# Editing a minibinder against a Brevibacillus helix-turn-helix transcriptional regulator

Target, the Brevibacillus regulator: MTFKVGRCRLFERLKIADMTQADLAEKIQMKRQQLSDYANNRNVMSLSNARSIAHALGCHIDDLYEWIEIPPSERNRNNNRSREE

Starting minibinder: SSEELRRALDRFDKAALYAYLGFRRILREAGPGPRDRRLRREARRGLEAIDAADRIVEAIEAQ

Predicted complex (target, then binder):
Amino acid sequence: MTFKVGRCRLFERLKIADMTQADLAEKIQMKRQQLSDYANNRNVMSLSNARSIAHALGCHIDDLYEWIEIPPSERNRNNNRSREE
Amino acid sequence: SSEELRRALDRFDKAALYAYLGFRRILREAGPGPRDRRLRREARRGLEAIDAADRIVEAIEAQ
Repeated sequence: MTFKVGRCRLFERLKIADMTQADLAEKIQMKRQQLSDYANNRNVMSLSNARSIAHALGCHIDDLYEWIEIPPSERNRNNNRSREE
Repeated sequence: SSEELRRALDRFDKAALYAYLGFRRILREAGPGPRDRRLRREARRGLEAIDAADRIVEAIEAQ
């Protein structure tokens, strides 16, 4: 089973917290442009910044990113398994 | 050298985010069985290792 980190969910989490990007930027002393880059997937958060953002929004770090599962069945050509009936 | 170190630590901290999310996903998706219990234990050990590494990075950056 293979997973990859998907898009950033910062816009959604801000809406849930009833905060703007400007509110968050001021609260954690981060530049608005930096938050915009995260929200638009132009840059990936460091763990340290993700921790600060999650605390400010009242969520978990893993709420900040979509996790995309790559189905193993799309990569398997054959499955030989014992026949038992 | 100071700028190169800072850049390297930033790249590590971003890689640490990816690992953190992976271990958290394992904890969220693992079931109740004994095989899954081992996976959870390994994921928690991974998270503890990431937290420990992050403290070292913070100490270096405070220098």

All structures and binding effects here are computed predictions, and none has been tested experimentally.

## Variant 1

The binder received p.Leu17Asp in helix 1 and p.Asp54Phe in helix 2. Leu17 had packed against target Met45, Leu47 and Tyr65, while Asp54 touched target Leu47 and formed a salt bridge with Arg51. The variant scored far below the starting design, with no reliable bound pose. Burying a carboxylate among hydrophobic groups and removing a salt bridge could both have been costly.

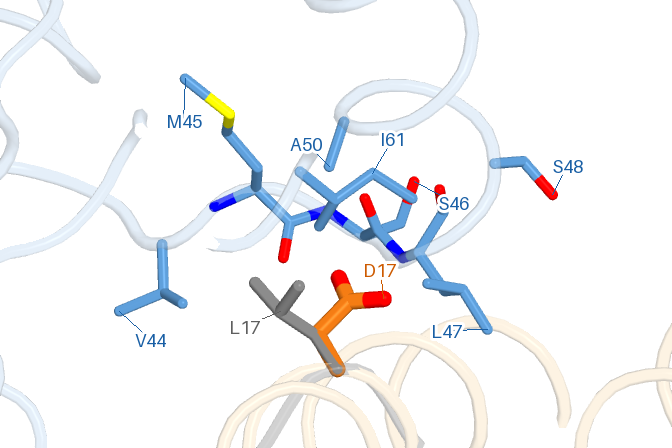
Binder p.Leu17Asp overlaid on the earlier pose near target Met45 and Leu47, with the old side chain gray, the new one orange and target residues blue. Dashes in these pictures mark polar contacts in a single prediction; some don't hold up in repeat predictions, and the text doesn't count them.

## Variant 2

Here p.Leu17Asp was paired with p.Tyr18His, replacing a helix 1 tyrosine that lay against target Val5 and Val44. The predicted effect was strongly negative, and the binder's placement became uncertain. The shared Asp17 was a natural suspect, although histidine also offered the valines less nonpolar surface.

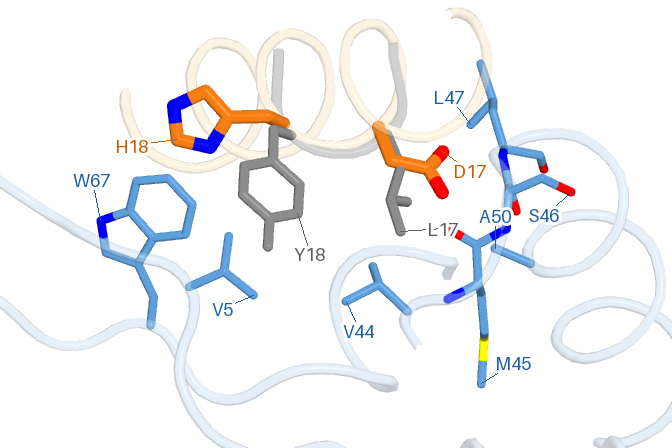
Binder p.Leu17Asp and p.Tyr18His overlaid on the earlier pose near target Val5, Val44 and Leu47.

## Variant 3

This variant combined p.Lys14Leu, p.Arg25Pro and p.Asp51Ser. In helix 1, Lys14 had hydrogen-bonded to target Asn43 and touched Ser46, and Arg25 rested on target Trp67. Asp51, in helix 2, paired with target Arg51. The set was predicted to be severely damaging and gave no dependable complex. Proline may have disrupted the helix, and the other edits shed polar interactions.

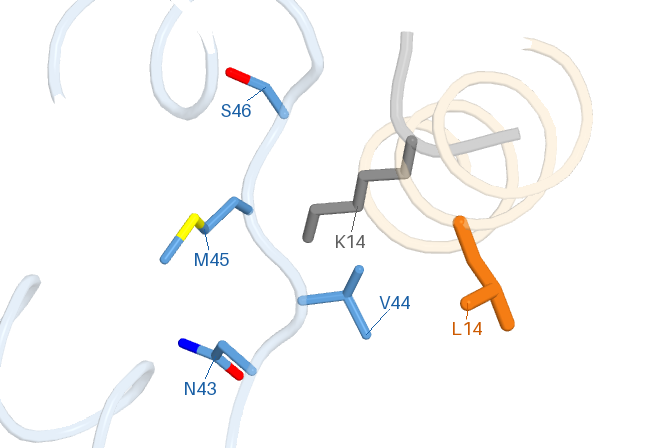
Binder p.Lys14Leu beside target Asn43 and Ser46.

## Variant 4

Helix 1 took p.Asp13Leu and p.Tyr20Met. Asp13 had touched target Ser46 and Leu47, hydrogen-bonding to Ser48 and, backbone to backbone, to Leu47. Tyr20 covered target Leu47 and Ile61. The pair scored far below the running best, without a trustworthy pose. Leucine may have crowded the close backbone approach, or methionine may have replaced the ring poorly.

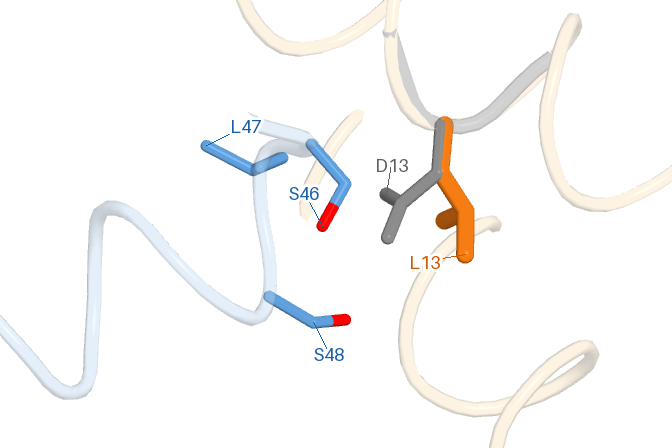
Binder p.Asp13Leu overlaid on the earlier pose beside target Ser46, Leu47 and Ser48.

## Variant 5

The edits were p.Ala16Arg, p.Leu17Ile and p.Arg24Tyr, all in helix 1. Ala16 and Leu17 had both met target Leu47, and Arg24 formed a salt bridge with target Asp62. The predicted effect was negative, and no clear docking emerged. Charge beside Leu47, altered branching at position 17 and the missing bridge were all possible causes.

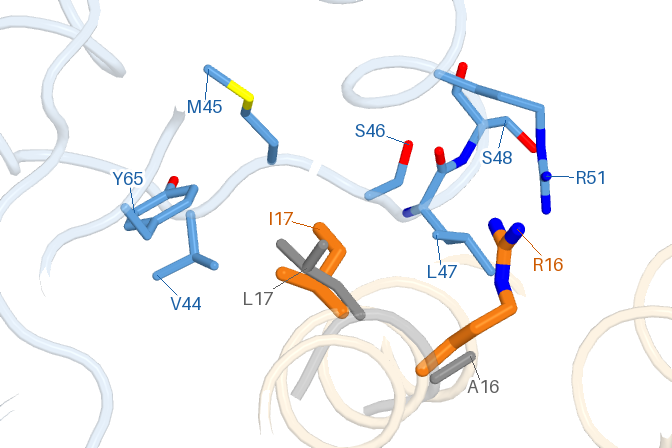
Binder p.Leu17Ile and p.Ala16Arg overlaid on the earlier pose near target Met45, Leu47 and Tyr65.

## Variant 6

Next came p.Lys14Glu, at the contact with target Asn43 and Ser46, and p.Leu21Tyr, at a helix 1 leucine nestled among target Val5, Ile61, Asp62 and Tyr65. The pair was predicted to be tolerated, scoring about level, and was not kept.

The pose shifted. Glu14 met target Val5, and Tyr21 lay against target Phe3, Asp62 and Trp67. Binder Tyr18 reached target Phe3 and binder Asp54 bonded to the Ser48 backbone, while binder Asp13 lost its hold on Leu47 and a bond to Ser48. Gains apparently offset losses.

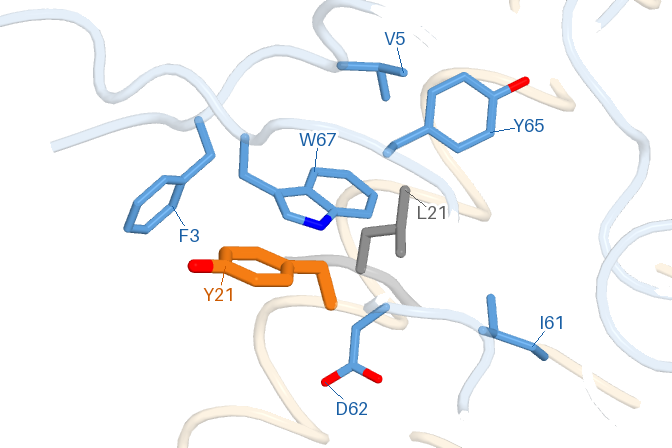
Binder p.Leu21Tyr among target Phe3, Val5, Asp62 and Trp67.

## Variant 7

In helix 1, p.Ala19Leu changed a residue with no steady target contact, and p.Arg25Glu changed the one resting on target Trp67. The variant scored below the running best and could not be placed reliably. Glutamate may have suited the indole ring poorly, though Leu19 could also have contributed.

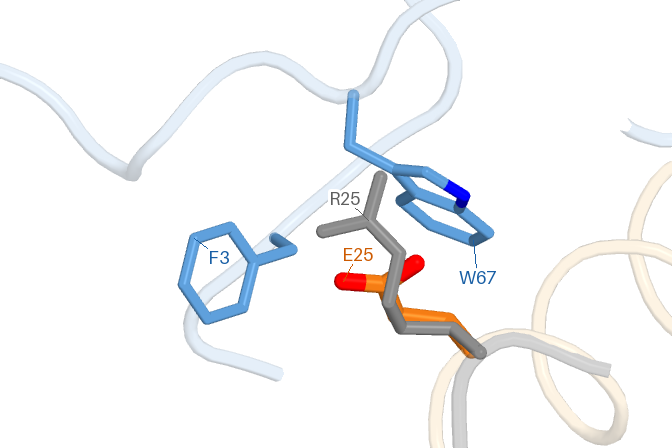
Binder p.Arg25Glu near target Phe3 and Trp67.

## Variant 8

The edit p.Asp13Gly removed the side chain beside target Ser46, Leu47 and Ser48, while p.Gly22Ala altered a helix 1 position without steady target contact. The predicted effect was positive, and this became the running best.

Gly13 kept only the backbone hydrogen bond to target Leu47, Ala22 still made no lasting contact, and binder Lys14 gained packing on target Val44. Glycine may have eased a tight approach, and alanine may have stabilized the helix.

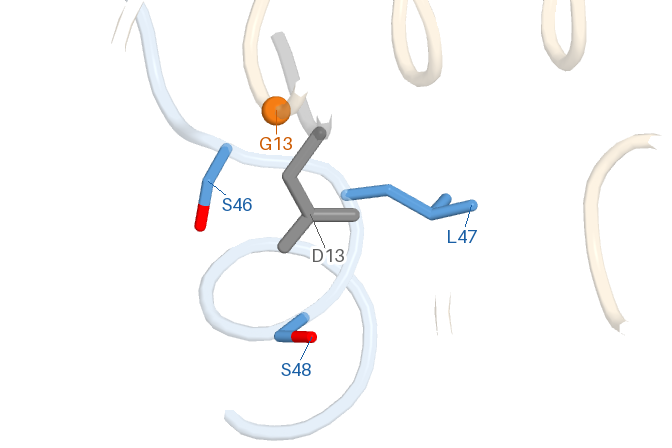
Binder p.Asp13Gly beside target Ser46, Leu47 and Ser48.

## Variant 9

This variant carried p.Lys14Tyr, p.Tyr18Phe and p.Tyr20Leu. Lys14 had engaged target Asn43 and Val44, Tyr18 the target's Val5 and Val44, and Tyr20 its Leu47 and Ile61. The combination was predicted to be highly damaging, leaving the pose unresolved. Extra bulk at 14 or a lost ring at 20 seemed likelier causes than the modest change at 18.

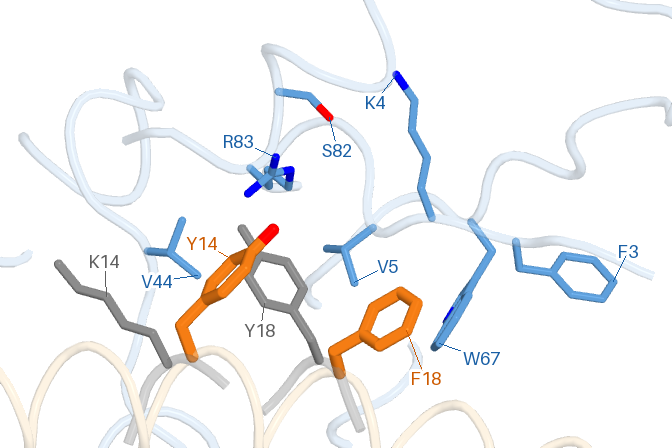
Binder p.Lys14Tyr and p.Tyr18Phe near target Val5 and Val44.

## Variant 10

The edits p.Ala16Leu and p.Arg25Met replaced residues touching target Leu47 and target Phe3 and Trp67, respectively. The variant scored above the running best and succeeded it.

Both new residues kept those partners, and binder Leu17 additionally reached target Ala50. Leucine probably covered Leu47 more fully, while flexible, uncharged methionine plausibly suited the aromatic rings. Their contributions were not separated.

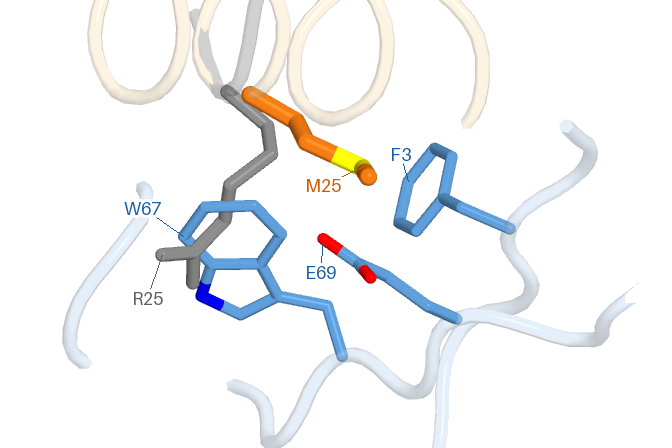
Binder p.Arg25Met beside target Phe3 and Trp67.

## Variant 11

The edits p.Arg24Tyr and p.Asp51Tyr replaced the salt-bridge partners of target Asp62 and Arg51. The predicted effect was strongly negative.

Tyr24 still packed against Asp62, but Tyr51 only grazed Arg51. Binder Glu58 picked up a bridge to Arg51, and binder Leu17 lost target Ala50. Neutral rings apparently could not substitute for the charge pairs.

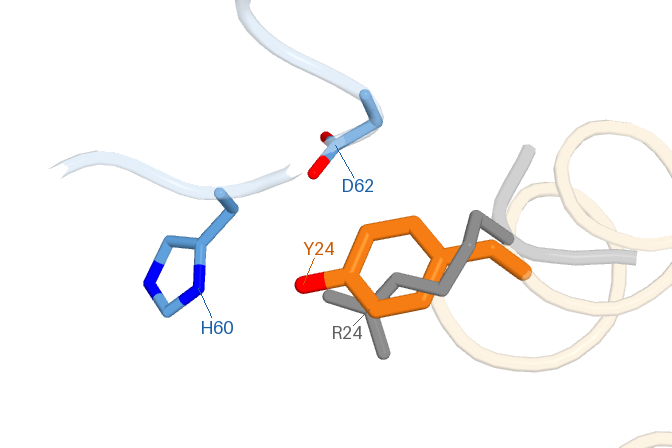
Binder p.Arg24Tyr near target His60 and Asp62.

## Variant 12

Here p.Lys14Pro joined p.Leu16Arg and p.Ile50Leu. Lys14 had contacted target Asn43 and Val44, Leu16 packed on target Leu47, and Ile50 in helix 2 just brushed Leu47. The variant scored far below the running best, with no credible pose. Proline within the helix and charge against Leu47 were both plausible liabilities.

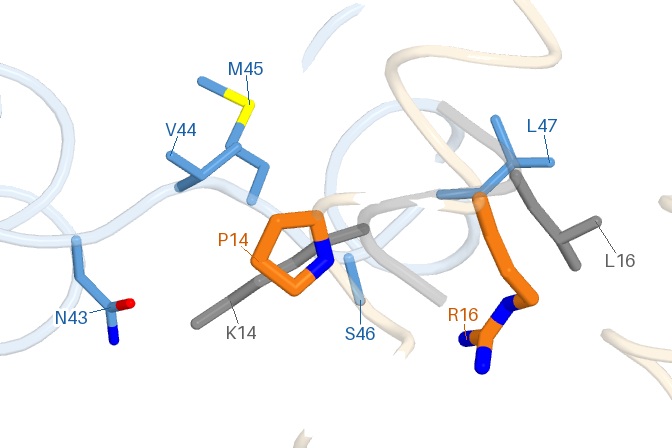
Binder p.Lys14Pro and p.Leu16Arg near target Asn43, Val44 and Leu47.

## Variant 13

Two helix 1 side chains were shortened by p.Leu17Ala and p.Arg28Gly. Leu17 had sat among target Met45, Leu47, Ala50 and Tyr65, while Arg28 bridged to target Asp62 and touched Trp67. The pair was predicted to be severely damaging, and docking was uncertain. Alanine probably left a cavity, while glycine gave up a salt bridge and may have loosened the helix.

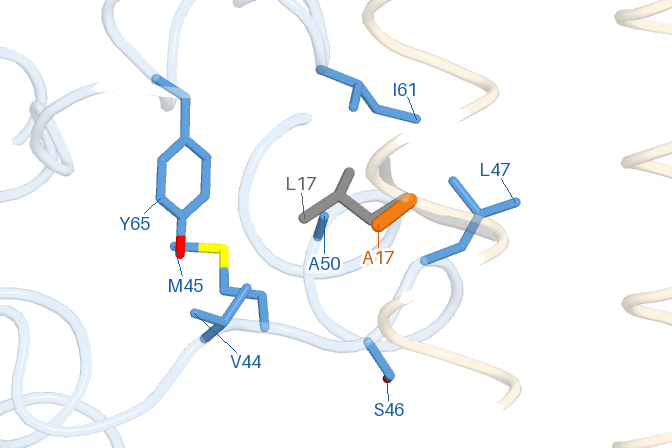
Binder p.Leu17Ala overlaid on the earlier pose among target Met45, Leu47, Ala50 and Tyr65.

## Variant 14

The edits were p.Lys14Trp, beside target Asn43 and Val44, and p.Leu21Met, amid target Val5, Ile61, Asp62 and Tyr65. The variant scored far below the running best.

Trp14 kept Val44 but lost the Asn43 hydrogen bond. Met21 kept Val5 and Tyr65, trading Ile61 and Asp62 for target Trp67, and binder Leu17 gained target Ser46. These modest changes did not clearly explain so large a drop.

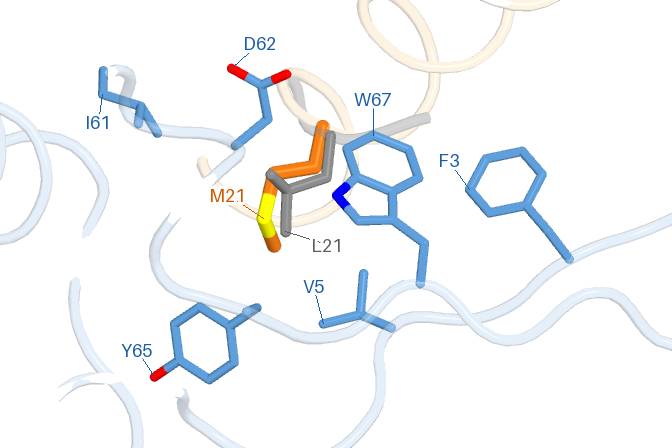
Binder p.Leu21Met among target Val5, Ile61, Tyr65 and Trp67.

## Variant 15

This variant paired p.Lys14Leu, at the contact with target Asn43 and Val44, with p.Tyr20His, over target Leu47 and Ile61. The predicted effect was strongly negative, and no convincing complex formed in the model. Leucine lacked lysine's hydrogen-bonding tip, and histidine was probably a poorer cover for the hydrophobic pair.

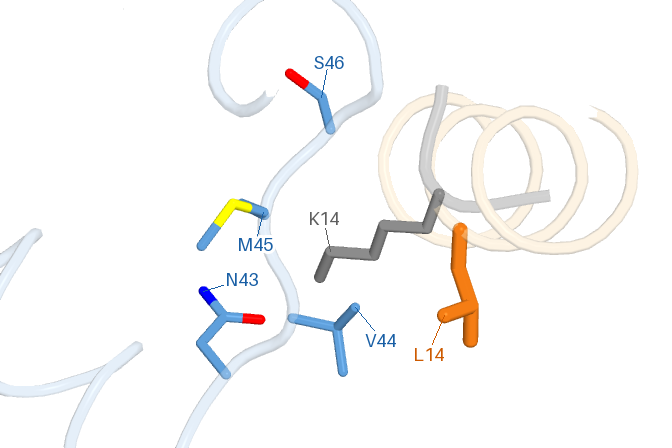
Binder p.Lys14Leu beside target Asn43 and Val44.

## Variant 16

The edits p.Lys14Glu and p.Leu17Glu placed acids at the contact with target Asn43 and Val44 and in the patch around target Met45 and Leu47. They were predicted to be highly damaging, with the pose undetermined. Because Glu14 had been tolerated in variant 6, burying a charge at 17 was the likelier cause.

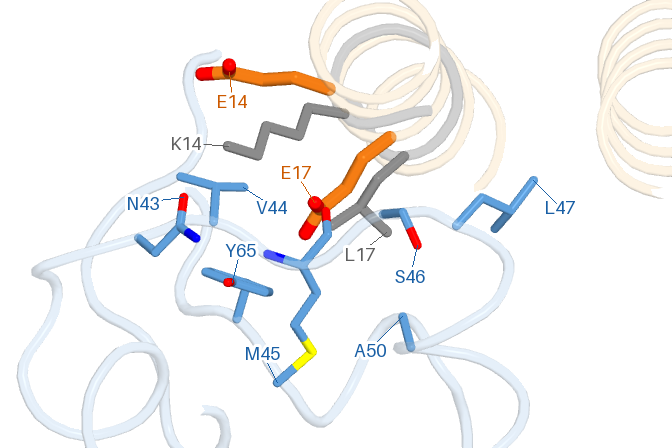
Binder p.Leu17Glu and p.Lys14Glu overlaid on the earlier pose near target Asn43, Met45 and Leu47.

## Variant 17

Here p.Leu21Met, at the site bordered by target Val5 and Ile61, accompanied p.Glu58Val, which replaced a helix 2 residue hydrogen-bonded to target Ser48. The pair was predicted to be tolerated, scoring about the same, and the running best stayed.

Met21 touched target Val5, Asp62, Tyr65 and Trp67, while Val58 scarcely reached Ser48. Binder Asp54 exchanged its Ser48 hydrogen bond for packing, and binder Leu17 lost target Ala50. Methionine thus seemed acceptable at 21, pointing to Trp14 as the likelier problem in variant 14.

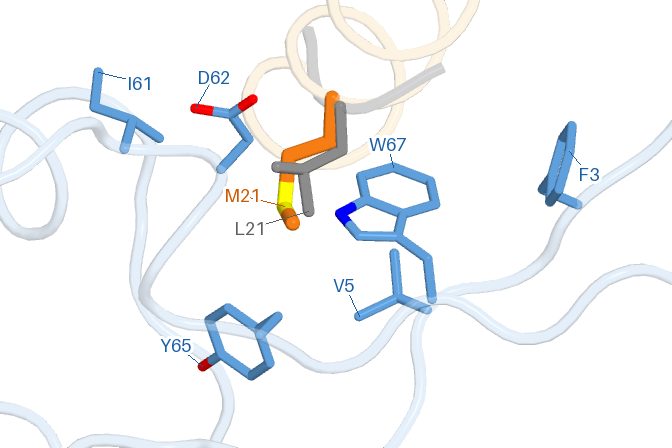
Binder p.Leu21Met among target Val5, Asp62, Tyr65 and Trp67.

## Variant 18

The edits were p.Tyr18Arg, p.Glu29Arg and p.Asp54Asn. Tyr18 had packed on target Val5, and Glu29 in helix 1 sat near the like-charged target Glu69. Asp54 touched target Leu47 and hydrogen-bonded to Ser48. The set was predicted to be advantageous and was carried forward.

Arg29 formed a salt bridge with Glu69, Asn54 preserved the aspartate's contacts, and Arg18 hardly touched Val5. Turning repulsion into attraction was the most evident explanation, though that edit was never isolated.

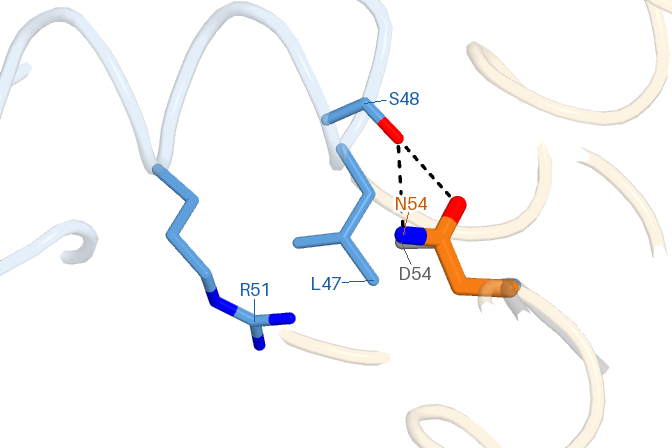
Binder p.Asp54Asn near target Leu47, Ser48 and Arg51.

## Variant 19

This variant combined p.Leu17Trp, p.Met25Leu and p.Asp51Asn. Leu17 had filled the patch around target Met45 and Leu47, Met25 lay on target Phe3 and Trp67, and Asp51 paired with target Arg51. It scored far below the running best and lacked a reliable pose. Tryptophan may have overfilled the site, while asparagine removed the charge facing Arg51.

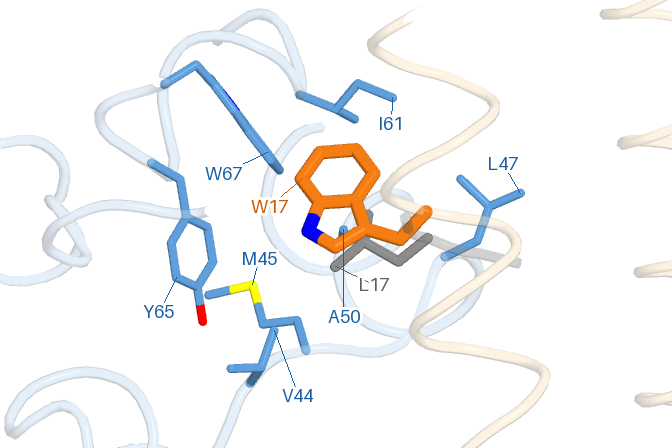
Binder p.Leu17Trp among target Met45, Leu47, Ala50 and Tyr65.

## What this target wants

The best design was variant 18, which scored far above the start and had a confidently predicted interface. It carried p.Asp13Gly, p.Ala16Leu, p.Tyr18Arg, p.Gly22Ala, p.Arg25Met, p.Glu29Arg and p.Asp54Asn.

Final sequence: SSEELRRALDRFGKALLRAYLAFRMILRRAGPGPRDRRLRREARRGLEAIDAANRIVEAIEAQ

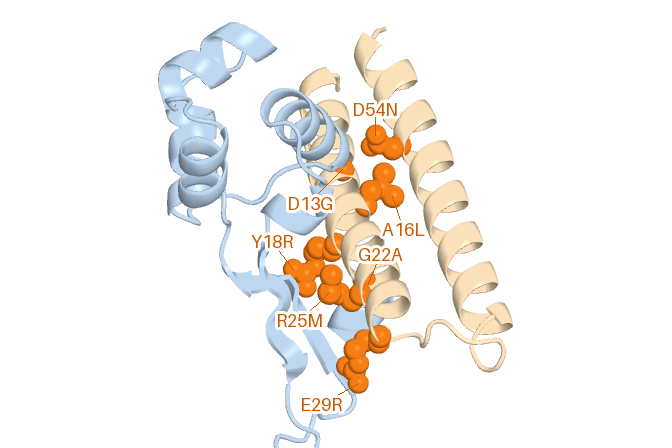
The final complex, with the target pale blue, the binder pale orange and side chains differing from the start as orange spheres.

The predictions favor a hydrophobic face on helix 1. Binder Leu16, Leu17 and Tyr20 surround target Leu47, Leu21 meets target Val5, Ile61 and Tyr65, and Met25 covers target Phe3 and Trp67. Every variant replacing Leu17 or Tyr20 scored lower, whereas position 21 could accept methionine or tyrosine. Binder Gly13 suits the close backbone bond to target Leu47, with Lys14 reaching target Asn43 and Val44.

Around that face, the predictions favor complementary charge: binder Arg24 and Arg28 for target Asp62, binder Arg29 for target Glu69, and binder Asp51 for target Arg51. Polar binder residues Asn54 and Glu58 hydrogen-bond to target Ser48, although Glu58 appears replaceable.

They disfavor charge or a size mismatch at binder position 17, arginine at 16, bulky nonpolar residues at 13 or 14, proline in helix 1, and removing the salt bridges at 24, 28 or 51. Because every variant combined edits, these position-by-position preferences remain inferences.